Student: The target is a MarR family winged helix-turn-helix transcriptional regulator from Massilicoli timonensis.

Target sequence: MDKLALHTLLFRITQLQKAHLRPRMRSCDLTQGQPKVLHYLAKHAPCRQIEIARSCNIEAATASKLLDNMEAKGLICREAVPSDKRAVAVVMSEQGKQAFMKWQSRYREVEQIACRGFDESEKALLWNLLERVYENLQEAAVEEDAHA

Starting minibinder: PSEEEVEGYVMIGYNLLEKFVIKLAADGNPDADEFMDKLEPKVREFVKKRLAEGGVTEEEVINYAKKLYKEAQ

The predicted pose of the binder on its target:
């Protein structure tokens, strides 16, 4: 049987990881899309709703409803931007930060499944190689924009 | 049908279902919780069946995913 191409292997790994994460998401009282928003906010808050919609690859109307639901659950806050009163910044609430930490713990359980039997040297090599792949693709995208 | 060809078409359907499940969840649809677990296998079976029957197109996969979404609404 032939080896899968790299892009296909990455797709299958991502699908399987998400399949393991879905029951863990539900056990954290989170619904589809909410973990993605929390991950984005952890790195980029305060941020605008349109940035979240782009990160989640969803329509603006869907992003608005998703954020409404999260605000109703107490996971996020929407704040007026002092320099532009029409603009809204999104941040995690304290409850949202706690939910995110609980989610991160469940996420690490799936990492342990995926890396079962790896020693520390193998993990370090895996992380290093994946980071290099990511950086190469990111640099190529920046170079293409610079020549546009 | 080869594994690469199957996965290529499944990827198209899966990516569309991911957008749909977020919409279902945002709308408060109770079926959203199990949407991917139930429907990704259906997309995979559709692709395998059509490839065994002589082929499938990206449009057919997209239309099948849209049908599954419409049924879940």
């Amino acid at each position: 049987m032939d080896k899968l191409a790299l892009h296909t292997l990455l797709f299958r790994i991502t699908q399987l990881q998400k399949a393991h994460l879905r029951p863990r998401m539900r056990s954290c009282d989170l619904t589809q899309g909410q973990p993605k928003v929390l991950h984005y906010l952890a790195k980029h808050a305060p941020c605008r709703q349109i940035e979240i919609a782009r990160s989640c690859n969803i329509e603006a109307a869907t992003a608005s409803k998703l954020l409404d639901n999260m605000e109703a659950k107490g996971l996020i806050c929407r704040e007026a931007v002092p320099s532009d009163k029409r603009a809204v910044a999104v941040v995690m609430s304290e409850q949202g930060k706690q939910a995110f930490m609980k989610w991160q713990s469940r996420y690490r359980e799936v990492e342990q499944i995926a890396c079962r039997g790896f020693d520390e040297s193998e993990k370090a090599l895996l992380w290093n190689l994946l980071e290099r792949v990511y950086e190469n693709l990111q640099e190529a995208a920046v170079e293409e924009d610079a020549h546009a | 049908p080869s594994e690469e060809e199957v996965e290529g078409y499944v990827m198209i359907g899966y990516n569309l279902l991911e957008k749909f499940v977020i919409k279902l969840a945002a709308d408060g649809n109770p079926d959203a919780d199990e949407f991917m677990d139930k429907l990704e296998p259906k997309v995979r079976e559709f692709v395998k069946k059509r490839l065994a029957e002589g082929g499938v197109t990206e449009e057919e996969v997209i239309n099948y995913a849209k049908k599954l979404y419409k049924e879940a609404q």

Tutor: All structures and outcomes here are model predictions, so experiments might show something different.

Student: The first candidate swaps E18->M in the binder's first helix, where the glutamate lies against target K18 and forms a salt bridge with it. What happens?

Tutor: Predicted affinity is lower than for the starting design, which remains our reference, the best design so far. Methionine only grazes target K18 and Q32. It is neutral, so the lost charge pairing is the likely cost.

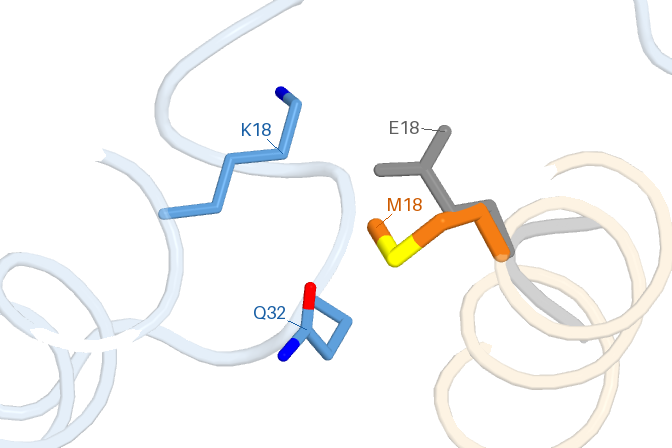
Binder E18->M near target K18 and Q32, with the old side chain gray, the new one orange and target residues blue. Throughout, dashed lines are the polar contacts of just the one model drawn; some don't hold up in repeat predictions, and the text doesn't count them.

Student: What about Y14->R together with E18->P? The tyrosine, also in the first helix, rests against target F11 and Q15, while the glutamate pairs with target K18.

Tutor: The calculation strongly disfavors this candidate and finds no reliable bound arrangement. Proline may disrupt the helix, and both an aromatic surface and an acid disappear, but their effects cannot be separated.

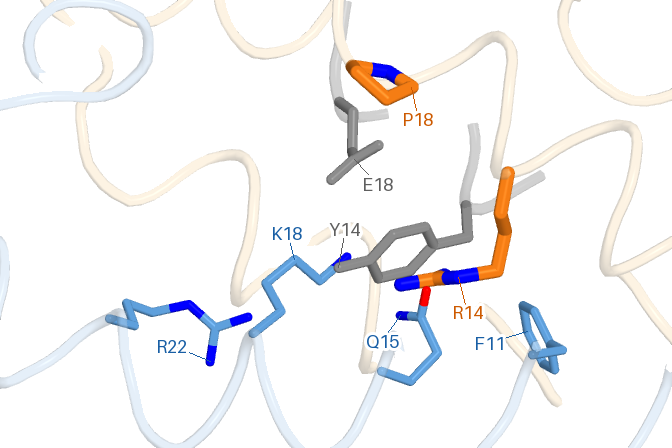
Binder Y14->R and E18->P with target F11, Q15, K18 and R22.

Student: In the second helix, binder E40 hydrogen-bonds to target Q15. How does E40->P fare?

Tutor: It is predicted to be severely damaging, leaving the binder's placement uncertain. Proline cannot replace that side-chain hydrogen bond, and its lack of a backbone amide hydrogen probably unsettles the helix too.

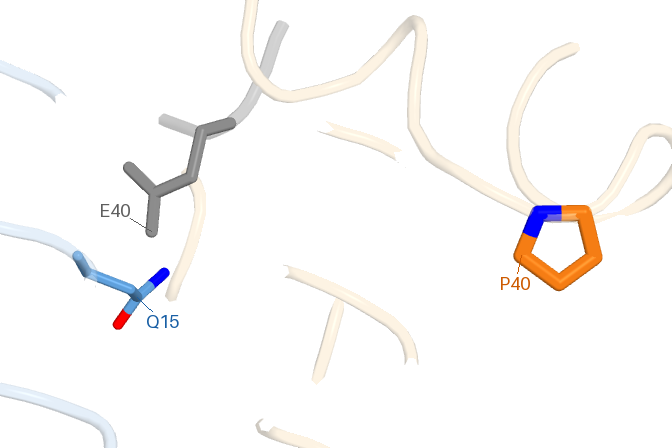
Binder E40->P laid onto the reference pose beside target Q15.

Student: Early in the first helix, binder E4 touches target L4, A5 and T8, hydrogen-bonding to T8 and the A5 backbone. What does E4->D do?

Tutor: The modelled interface improves, and this candidate becomes the reference. Aspartate keeps the hydrogen bonds and the contact with target A5, although it no longer lies against L4 and T8. A shorter acid may give up less freedom of motion to make the same bonds.

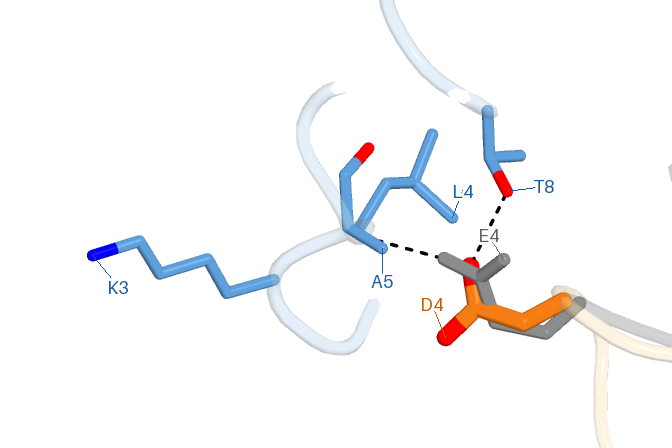
Binder E4->D with target K3, L4, A5 and T8.

Student: With D4 carried forward, next come E7->D and R44->F. Binder E7, in the first helix, touches target T8 and forms a salt bridge with R12. Binder R44, in the second, hydrogen-bonds to target Q15 but sits near the like-charged R12.

Tutor: This pair is predicted to bind much more weakly. Aspartate keeps the bridge and touches target F11, while phenylalanine finds no lasting partner. Binder D4 also loses its hold on target A5, and binder E40 its bond to target Q15. Either swap could be responsible.

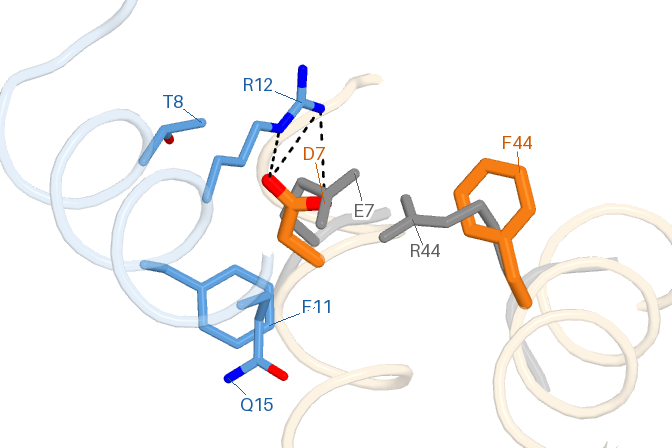
Binder E7->D and R44->F with target T8, F11, R12 and Q15.

Student: And E7->Q alone, replacing the glutamate beside target T8 and R12 with an amide?

Tutor: Predicted affinity is far lower. Glutamine fits against target T8, F11 and R12, but the salt bridge is gone, and binder D4 loses its packing against target A5. Since glutamine is nearly glutamate's size, the negative charge seems to be what matters.

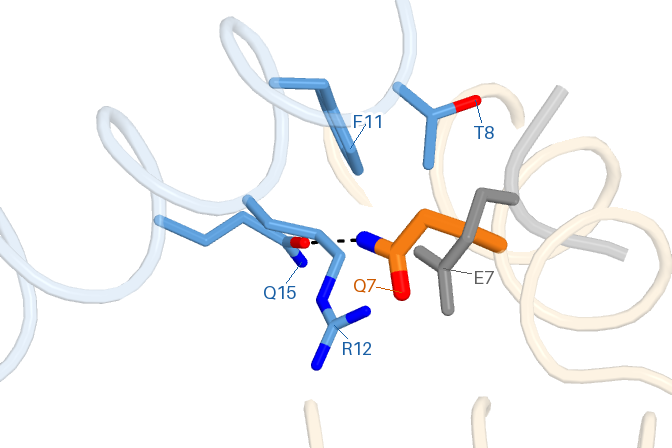
Binder E7->Q among target T8, F11, R12 and Q15.

Student: Suppose E7->D comes with D37->E. In the reference, E7 pairs with target R12, and the second helix's D37 with target R22.

Tutor: The modelled interface deteriorates sharply. Binder D7 still bridges to target R12 and touches T8 and F11, but binder E37 hardly meets target R22. Hydrogen bonds from binder D4 to target A5 and from binder D33 to target R26 also vanish. Both swaps preserve charge, which suggests that side-chain length matters at one or both sites.

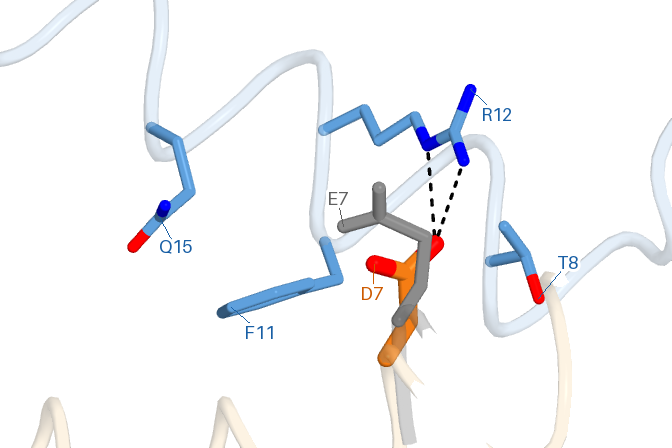
Binder E7->D with target T8, F11, R12 and Q15.

Student: How about D4->L with E40->D? The aspartate being replaced hydrogen-bonds to target A5 and T8, and the glutamate to target Q15.

Tutor: Together they are predicted to be very damaging, and no dependable complex emerges. Leucine's side chain cannot form hydrogen bonds, and the shorter acid might fall short of target Q15, though neither explanation is isolated here.

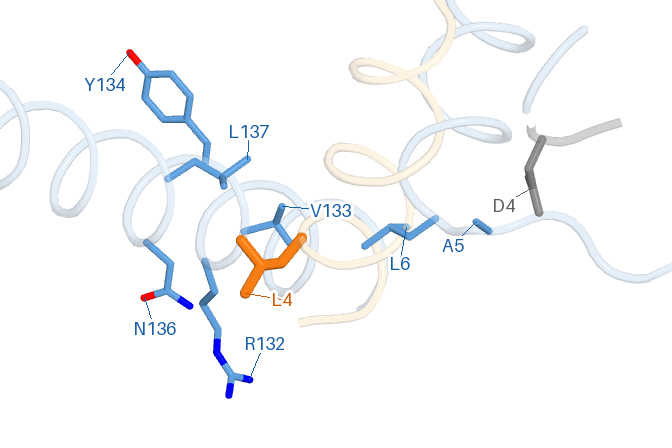
Binder D4->L laid onto the reference pose, with target A5, L6, R132, V133, Y134, N136 and L137.

Student: Another candidate combines E7->K and V21->Y. Binder E7 pairs with target R12, and V21, farther along the first helix, touches target Q32.

Tutor: It is heavily disfavored by the calculation, with no trustworthy binding geometry. Lysine would bring a positive charge toward target R12, so repulsion is plausible. The bulky tyrosine may contribute as well.

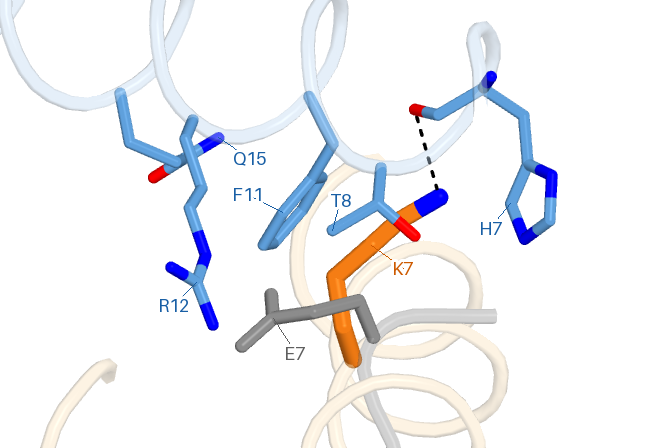
Binder E7->K with target H7, T8, F11, R12 and Q15.

Student: What does D37->S do alone, at the aspartate that bridges to target R22?

Tutor: The candidate is predicted to bind more weakly. Serine makes no persistent contact with the target. It is probably too short, as well as lacking the charge, to engage that arginine.

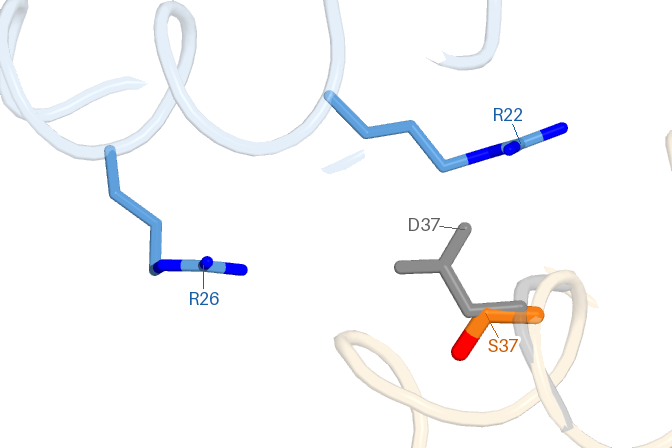
Binder D37->S near target R22 and R26.

Student: Next are K23->S and E40->F. The first-helix lysine just brushes target T62, and the glutamate hydrogen-bonds to target Q15.

Tutor: Predicted affinity is much lower. Serine still skims target T62, and phenylalanine leans on target Q15 without the hydrogen bond. Binder D37 gains packing against target R22, while binder E18 loses it against target K18. A ring may be a poor substitute for a polar partner here, but the serine could share the blame.

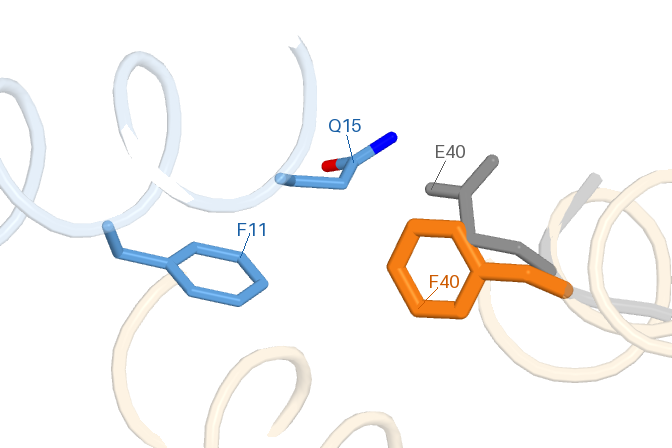
Binder E40->F with target F11 and Q15.

Student: What of M11->F and A26->T, both in the first helix? Binder M11 contacts target F11. Binder A26 nestles against target K65 and L66, and its backbone hydrogen-bonds to target N69.

Tutor: The calculation disfavors the pair. Both new residues keep those interactions, so the contacts do not explain the decline.

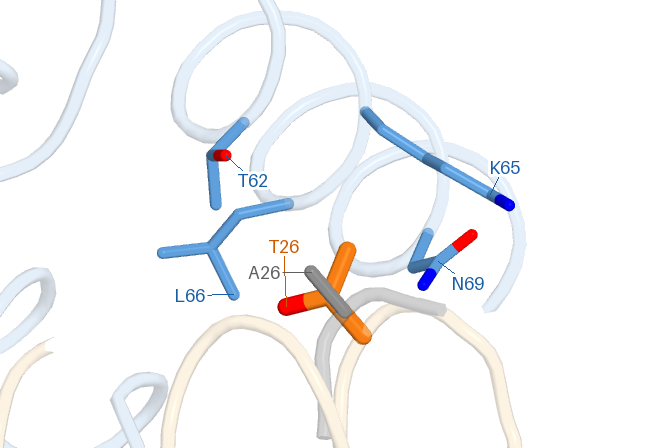
Binder A26->T with target T62, K65, L66 and N69.

Student: Does E7->I suit the spot where glutamate meets target T8 and R12?

Tutor: That swap is predicted to be highly damaging. Isoleucine sits against target T8, F11 and R12 without a salt bridge, and binder A26 loses contact with target L66. As with glutamine, filling the space apparently cannot make up for the missing charge.

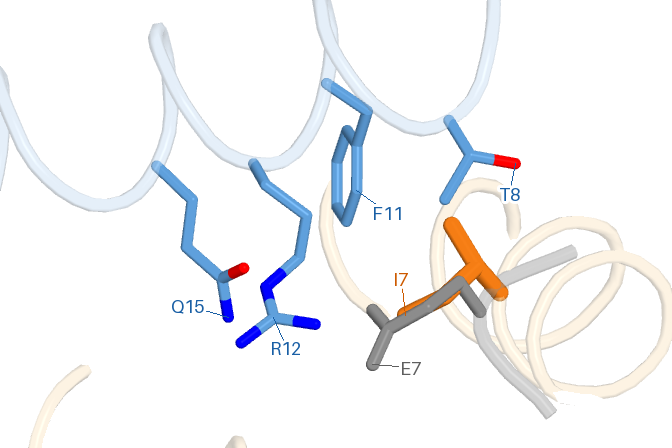
Binder E7->I beside target T8, F11, R12 and Q15.

Student: Binder R44 hydrogen-bonds to target Q15 while lying near the positive target R12. What happens with R44->Q?

Tutor: The modelled interface deteriorates greatly. Glutamine scarcely reaches target R12 and makes no bond to Q15. Binder D33 gains contact with target M25, but binder D4 loses its bonds to target A5 and T8. Arginine's reach to Q15 may help position the binder, outweighing any repulsion.

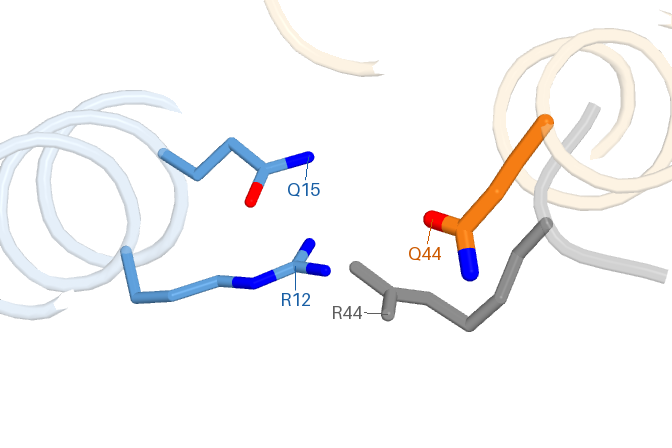
Binder R44->Q with target R12 and Q15.

Student: And D4->E with E7->P? These replace the binder's hydrogen-bond partner for target A5 and T8 and an acid paired with target R12.

Tutor: This candidate is predicted to bind far more weakly, and its docking is unresolved. Glutamate at position 4 is compatible with the starting complex, so suspicion falls mainly on proline, which removes a charge and may distort the helix.

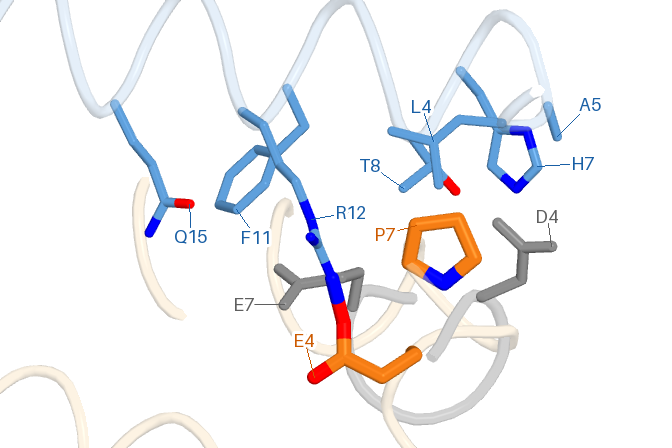
Binder D4->E and E7->P with target L4, A5, H7, T8, F11, R12 and Q15.

Student: In the second helix, binder D33 makes a backbone hydrogen bond to target R26. How does D33->E compare?

Tutor: It is predicted to be tolerated, with essentially no change, so the reference keeps D33. Glutamate lies against target R26 and forms a salt bridge in place of the backbone bond, perhaps a roughly even trade.

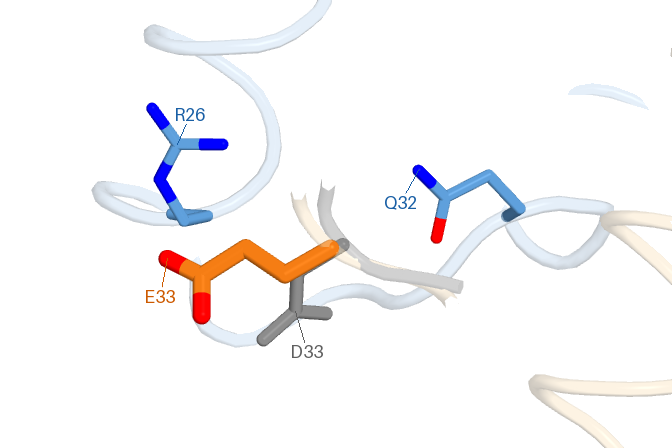
Binder D33->E near target R26 and Q32.

Student: What follows from E18->A, at the glutamate that touches and pairs with target K18?

Tutor: Predicted affinity is far lower, and the binder has no well-defined placement. Alanine gives up both charge and reach, which might explain why the longer methionine costs less.

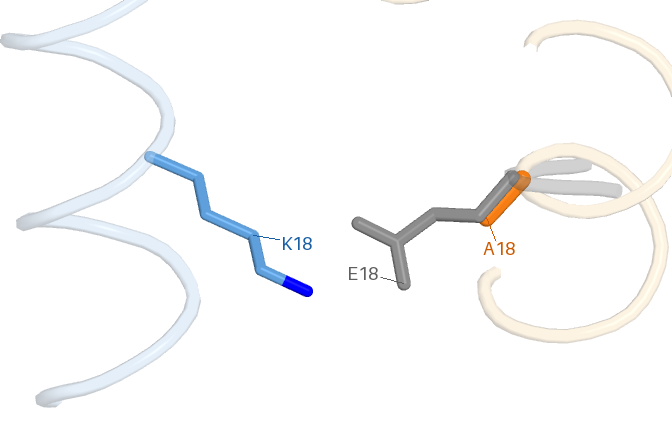
Binder E18->A laid onto the reference pose beside target K18.

Student: Then V10->N with E18->D? Binder V10, in the first helix, rests on target F11, and the glutamate bridges to target K18.

Tutor: The combination is predicted to be advantageous and becomes the reference. Asparagine only brushes target F11, aspartate keeps the bridge to target K18, and binder E3 gains packing against target R12. A short side chain seems to suffice at position 18 if it is acidic, but neither swap can take the credit alone.

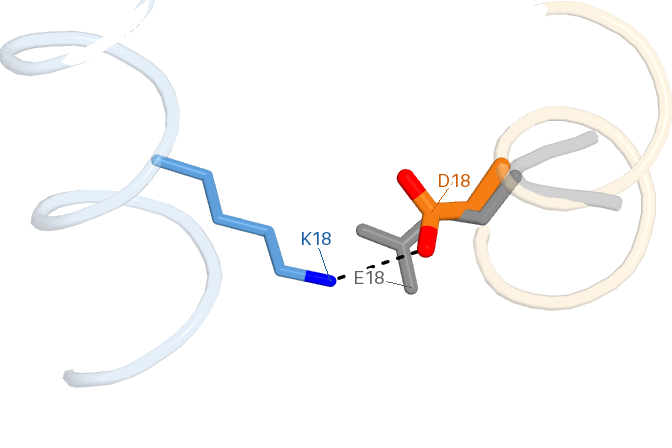
Binder E18->D beside target K18.

Student: Which design is best overall?

Tutor: That last candidate, which carries E4->D, V10->N and E18->D and is predicted to bind more tightly than the start, with a confidently modelled interface.

Final sequence: PSEDEVEGYNMIGYNLLDKFVIKLAADGNPDADEFMDKLEPKVREFVKKRLAEGGVTEEEVINYAKKLYKEAQ

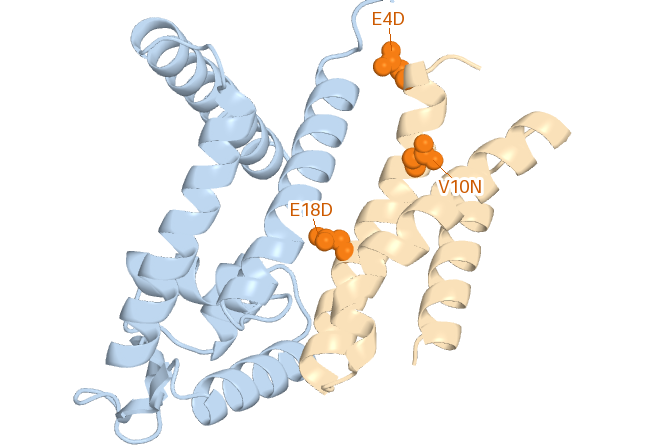
The final complex, with the target pale blue, the binder pale orange and side chains that differ from the start as orange spheres.

Student: So what does this target want from a binder?

Tutor: The predictions favor acids facing its positive side chains: binder E7 for target R12, an acid at binder position 18 for target K18, and binder D37 for target R22. They also favor well-placed hydrogen bonds, from binder D4 to target A5 and T8, and from binder E40 and R44 to target Q15. Binder position 33 accepts either acid beside target R26.

Around these, the modelled complex has binder M11 and Y14 covering target F11, binder V21, I22 and A25 against target Q32, and binder A26 and D27 meeting target K65. None of these is swapped alone, so their preferences are less certain.

The predictions argue against proline within the helices, neutralizing the acids at positions 7, 18 and 37, and probably trading hydrogen-bonding groups for hydrophobic bulk. They also suggest judging acid length site by site, and checking what else a residue does before removing it for sitting near a like charge.